The target was a pyridoxamine 5'-phosphate oxidase family protein from Actinomycetes. Its site was a largely hydrophobic surface of β-strands with an adjoining loop.

Target sequence: MTQLDRSEALALLASVSLGRIVFTQNALPTVRPVNHVIDRGQIVLRTHAGAALTLQTGRAGNGGVVVAYEADAIDPVTHLGWSVIVTGYARLVDDPEDLARYHAMLEPWVAQTMDHAVRIRPDLVSGFRLTAQPLAG

The starting design was a 69-residue minibinder with two helices: MTPRERLIRDLGIQHRNQEKQLHRDYLADLEKAGGDAKKRAEIDAYYDKNINGAPEFYLRMLKLILAAN

In silico complex, binder last:
């Protein structure tokens, strides 16, 4: 297992479209699978109006909400691949031009209306590549 | 201030504000329940769980921030 540097980790994060956001719901830890893209170095995900993440980022305004975001690609047979965790601020996207662009970039995986978006700047990035370990014998 | 130091500071502020808001929400829900003993017991149980869980989020996020790069 080797540690990824920031640029490699972010490139790997950009190479997939499914991840997990870690935040709170009523002060309890919550993990939600979400679809993402990378735009201008930031993680962008779509949300619906009533989602806890949407409401919390709306209340927090420009200060944002401290969250973690994880994505990975690990072969379930070989256990090789990578995992990346980002820590940063989640902020509600309120620019209509950006919202329209993100609507075009992200197809929802579920039928639920996703008319909001959240951006996460990757302030801290860590990641590991899972590699074959040399055998002693 | 480094990004790590800023996140630690802001996580602490966020945690404190979440605890204050949870307490306000608890009192508001009790006021709405009035004298309904069953509803008040449900409210007590719900908020006890959330109040005890809030430090766990703070501590786990702090771990992630400290372990990053």
């Amino acid at each position: 297992m080797t540690q990824l540097d920031r640029s490699e980790a972010l490139a790997l994060l950009a190479s997939v479209s499914l991840g997990r956001i870690v935040f709170t719901q009523n002060a309890l830890p919550t993990v939600r699978p979400v679809n993402h893209v990378i735009d201008r170095g930031q993680i962008v995900l779509r949300t619906h109006a009533g989602a806890a993440l949407t409401l919390q980022t709306g209340r927090a305004g420009n200060g944002g909400v401290v969250v973690a975001y994880e994505a990975d690609a690990i072969d379930p047979v070989t256990h090789l691949g990578w995992s990346v965790i980002v820590t940063g601020y989640a902020r509600l996207v309120d620019d209509p031009e950006d919202l329209a662009r993100y609507h075009a970039m992200l197809e929802p995986w579920v039928a639920q209306t996703m008319d909001h978006a959240v951006r996460i700047r990757p302030d801290l990035v860590s990641g590991f590549r899972l590699t074959a370990q040399p055998l002693a014998g | 201030m480094t990004p790590r130091e800023r996140l630690i500071r802001d996580l602490g502020i966020q945690h404190r504000n979440q605890e204050k808001q949870l307490h306000r929400d608890y009192l508001a829900d009790l006021e709405k329940a009035g004298g309904d003993a069953k509803k008040r017991a449900e409210i007590d149980a719900y908020y006890d769980k959330n109040i005890n869980g809030a430090p766990e989020f703070y501590l786990r996020m702090l771990k992630l921030i400290l372990a990053a790069n």

On the first helix, binder L7 and L11 lay against target V66, while D10, Q14 and Q18 hydrogen-bonded to target Y89, the V66 backbone and T24, respectively. On the second, binder F57, M61, L64 and I65 covered the strands, and Y46, K49 and N50 met target N26 and L28. All structures and binding outcomes described here were computed, not measured in experiments.

The first mutant, L11I/L64S/N69I, came out behind the starting design in the prediction. Binder L11 had rested on target V66 and binder L64 on target I85, whereas N69 had only grazed the target. The mutant could not be placed reliably. Replacing leucine with a small, polar serine may have cost hydrophobic contact, but the mutations were not tested separately.

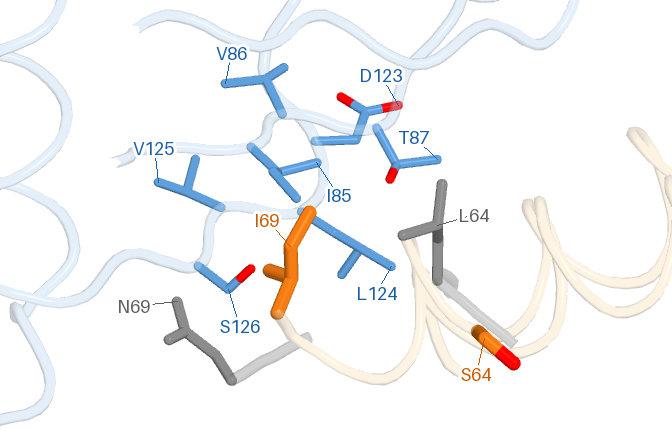
N69I and L64S are overlaid on the earlier pose near target I85, L124 and V125, with old side chains in gray, new ones in orange and target residues in blue. Dashes in these pictures mark polar contacts in a single prediction; a bond that most other predictions lack is treated as absent in the text.

Q14N/A54G was predicted to weaken binding relative to the starting design, which was retained. Binder Q14 had hydrogen-bonded to the target V66 backbone, and A54 had brushed target A27. No dependable binding geometry emerged. Asparagine may have been too short for that bond, and glycine may have loosened the second helix.

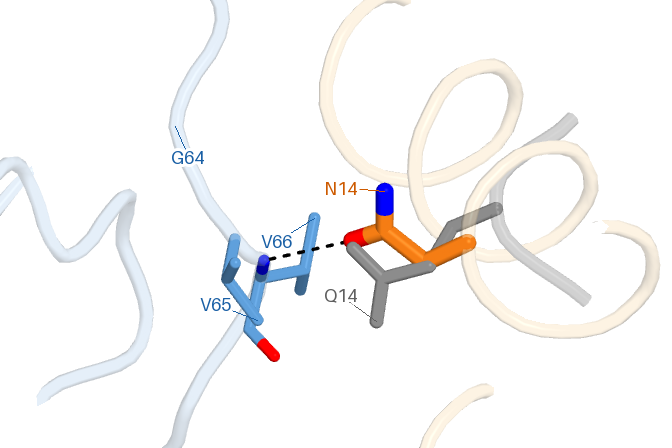
Q14N is shown beside target G64, V65 and V66.

With N50R, predicted affinity increased, and this mutant became the best design so far. The asparagine had touched only target L28, whereas the arginine also reached N26. Binder Q18 additionally gained contact with target A27. The longer side chain probably covered this loop more fully.

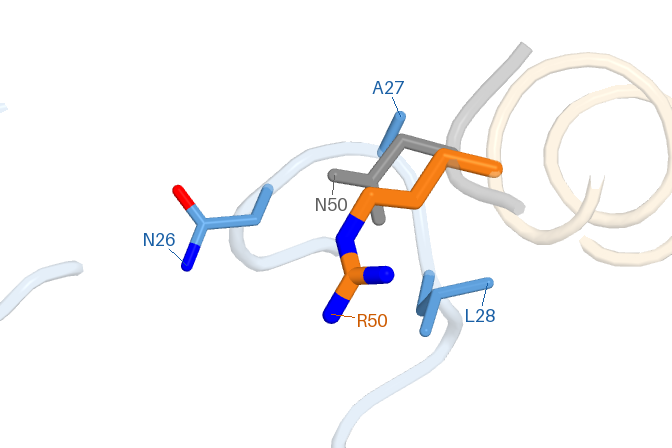
N50R is shown with target N26, A27 and L28.

Adding D10L/A54Y/F57Y to that design gave a predicted loss. Binder L10 still touched target Y89 but lacked the aspartate's hydrogen bond, and binder R6 and L7 also lost their contacts with Y89. Both new tyrosines formed hydrogen bonds, Y54 through its backbone to target A27 and Y57 to the target V66 backbone. Disruption around Y89 may have outweighed these additions.

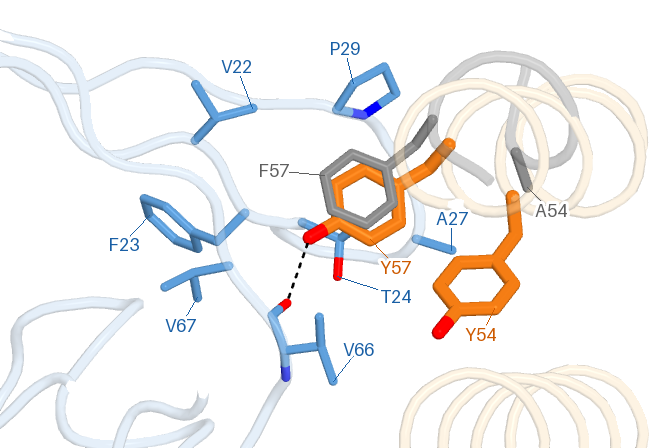
F57Y and A54Y are shown among target F23, T24, A27, P29 and V66.

E19L/M61I came out ahead in the prediction, and both mutations were carried forward. Binder position 19 had no persistent target contact before or after. M61 had packed against target V66, V67 and A68, whereas I61 only skimmed that region, so the contacts did not explain the gain.

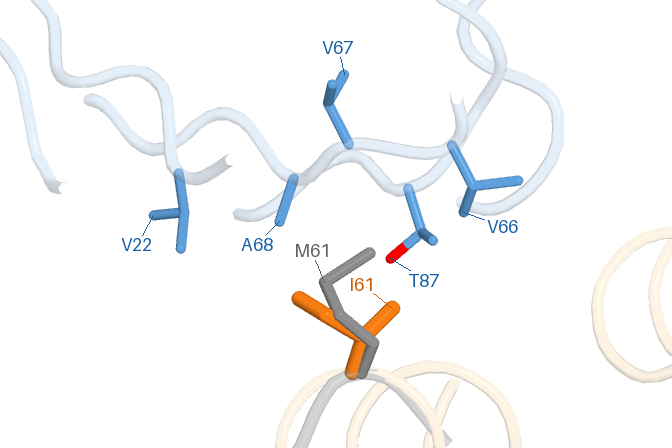
M61I is shown near target V22, V66, A68 and T87.

Predicted affinity decreased sharply with R4Q/Q14Y/F57P, for which no reliable complex was obtained. Binder R4 had contacted target L124, Q14 had bonded to the target V66 backbone, and F57 had covered target V22, F23, T24 and P29. Proline removed an aromatic ring and tends to break helices, making it a plausible but unproven cause.

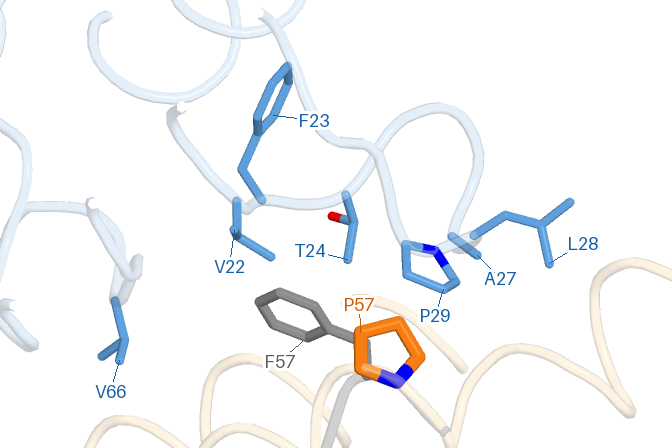
F57P is superimposed on the earlier pose beside target V22, F23, T24 and P29.

K32R left predicted affinity essentially unchanged and was not adopted. The exchange preserved a positive charge on the first helix, at a position where neither residue steadily touched the target.

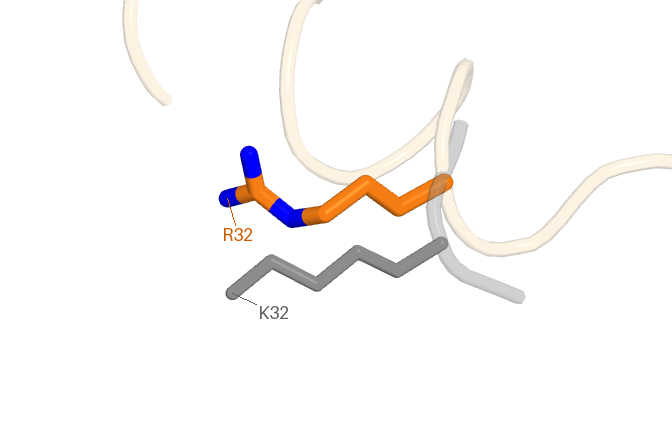
K32R is shown, with no target residue near enough to draw.

Q18A was expected to reduce affinity greatly. Binder Q18 had hydrogen-bonded to target T24 and lain against T24 and A27, and alanine kept none of these contacts. This single mutation suggested that the position needed a side chain long enough to reach the loop, probably helped by a polar tip.

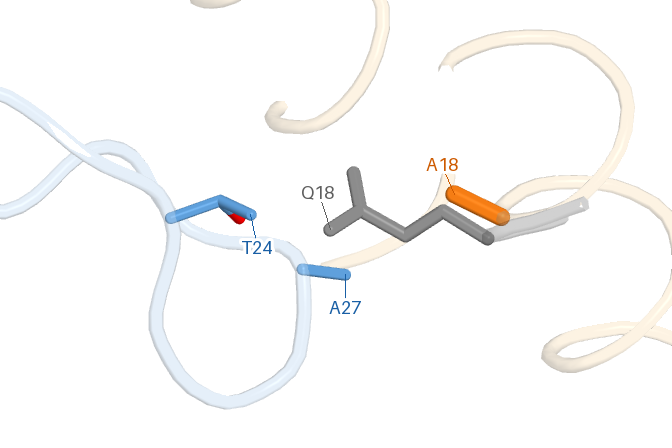
Q18A is shown facing target T24 and A27.

A large predicted loss followed Y46S/F57I/I65R, and the mutant's placement was uncertain. Binder Y46 had scarcely met target N26, but F57 had covered the patch around target F23, and I65 had rested on target T87 and L124. Losing the ring or putting a charge against a mostly nonpolar surface could each have contributed.

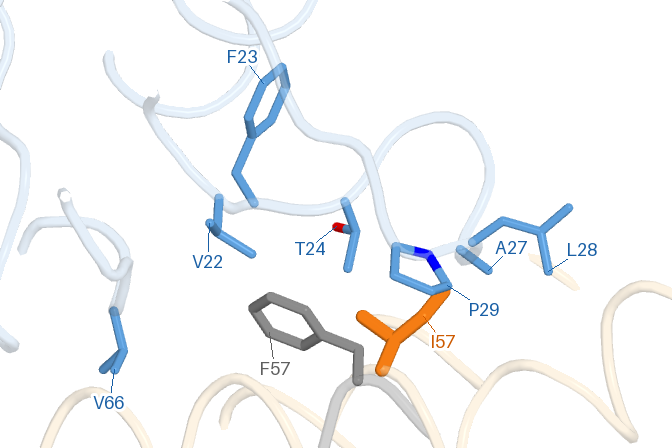
F57I is overlaid on the earlier pose near target V22, F23, T24 and P29.

P3K/H23R/I51T was predicted to strengthen binding and became the best design so far. Unlike the proline, binder K3 reached target D123, although it also lay near the like charge of target R6. Binder positions 23 and 51 stayed out of steady contact, while R50 gained packing and A54 a backbone hydrogen bond, both with target A27. A closer fit at the loop may have helped, but no single mutation could be credited.

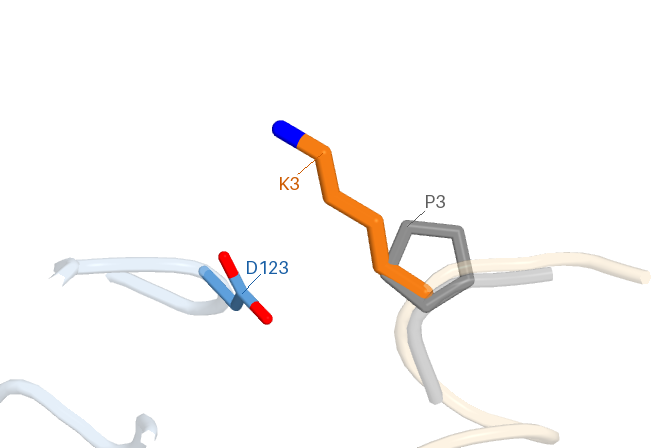
P3K is shown next to target D123.

K32R/P55L/R60I brought a predicted gain and was also kept. None of these binder positions made lasting target contact in either form, so any explanation was indirect. K32R had been neutral alone in an earlier design, and removing a proline from the second helix may have steadied the segment bearing A54 and F57.

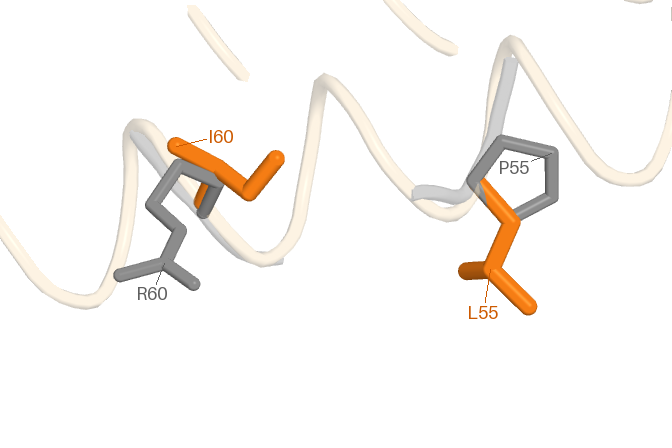
R60I and P55L are shown, with no target residue within drawing range.

I61L/A68Y came out about level in the prediction and was set aside. Binder L61 packed against target V67 and A68, where isoleucine had made only glancing contact. Binder Y68 kept the alanine's contact with target L124 and added V125. The extra packing brought no evident benefit.

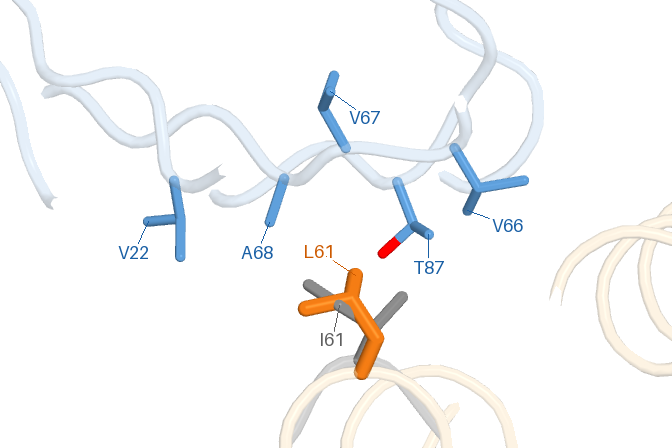
I61L is shown with target V66, V67 and A68.

For K49V, predicted affinity hardly moved, and the lysine was retained. Binder K49 had lain against target L28, which the shorter valine only just reached. That contact therefore appeared dispensable.

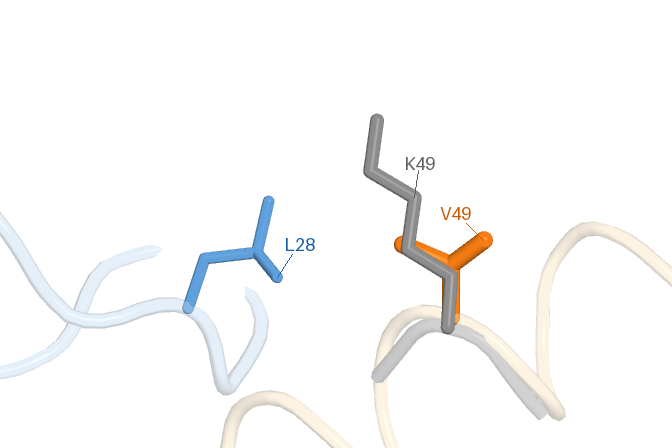
K49V is shown beside target L28.

K3A/A68R made no appreciable difference to predicted binding and was not carried forward. Binder A3 gave up most of the contact with target D123 but also removed the charge near target R6. Binder R68 lost the alanine's contact with target L124. These peripheral effects may have been small or may have cancelled.

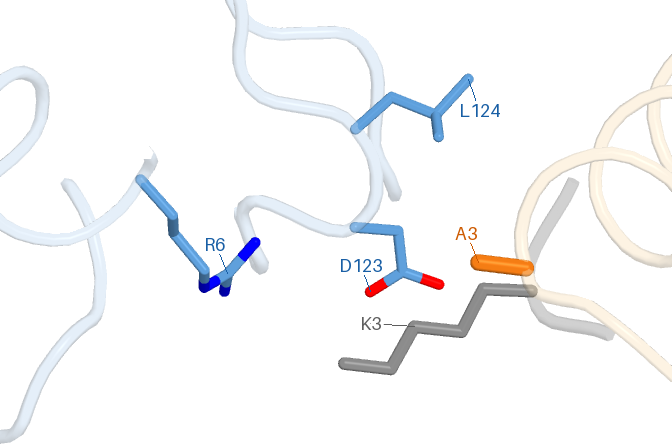
K3A is shown near target R6, D123 and L124.

R50K/E56I/N69Y fell far behind the best design so far in the prediction. Binder R50 had by then been hydrogen-bonded to the target N26 backbone and packed against A27 and L28. Lysine touched N26 and A27 but lacked the bond. Binder Y69 also lost a hydrogen bond that asparagine had made to target Q3, while position 56 only grazed target P29 in either form. Both missing bonds may have mattered.

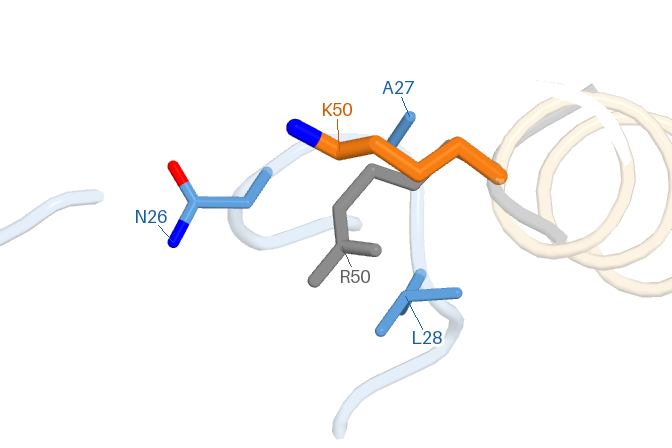
R50K is shown with target N26, A27 and L28.

R50K alone was predicted to weaken binding, though less severely than the triple mutant. The bond to the target N26 backbone was again absent, and neither binder K50 nor K49 packed against target L28. Since the charge was preserved, the reach and hydrogen bonding of arginine's guanidinium group probably accounted for the difference. The comparison also implied that E56I, N69Y or both had added to the preceding loss.

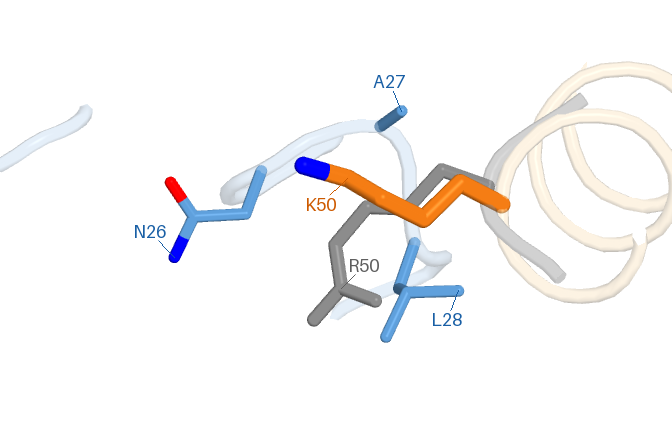
The single mutation R50K is shown beside target N26, A27 and L28.

The best design overall carried P3K/E19L/H23R/K32R/N50R/I51T/P55L/R60I/M61I. It came out far ahead of the starting design in the prediction, with a confidently modelled interface.

Final sequence: MTKRERLIRDLGIQHRNQLKQLRRDYLADLERAGGDAKKRAEIDAYYDKRTNGALEFYLIILKLILAAN

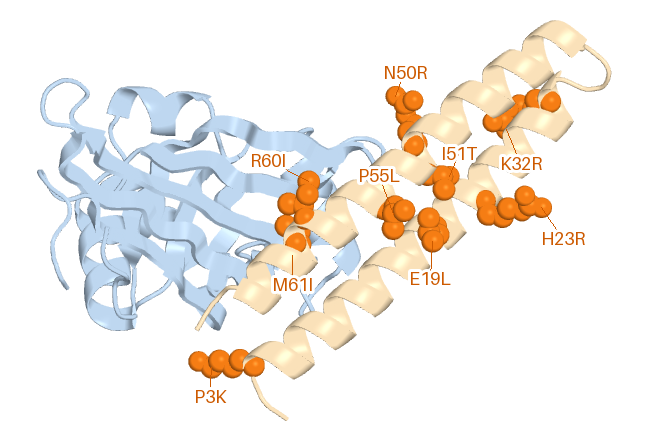
The final complex is shown with the target in pale blue, the binder in pale orange and side chains that differ from the start as orange spheres.

Overall, the predictions favored a binder that covered the target's strands with nonpolar side chains and reached its N26–A27 loop with long polar ones. Single mutations gave the clearest evidence: arginine was preferred over asparagine or lysine at binder position 50, and glutamine over alanine at 18, although Q18 kept only its contact with target A27 in the final model. The hydrophobic face comprised binder L7 and L11 on target V66, F57 on the patch around target F23, L64 on target I85, and I65 on target T87 and L124. Binder D10, Q14 and N69 supplied hydrogen bonds to target Y89, the V66 backbone and Q3. Support for these nonpolar and bonding residues came only from modelled contacts and combined mutations.

Binder positions 3, 49, 61 and 68 tolerated change, and gains also accompanied mutations outside the interface, including removal of a helical proline. The predictions argued against shortening the side chains at 18 or 50 and, less directly, against giving up the hydrogen bonds at 10, 14 or 69, replacing F57, placing polar or charged residues at 64 or 65, and introducing proline or glycine into the second helix.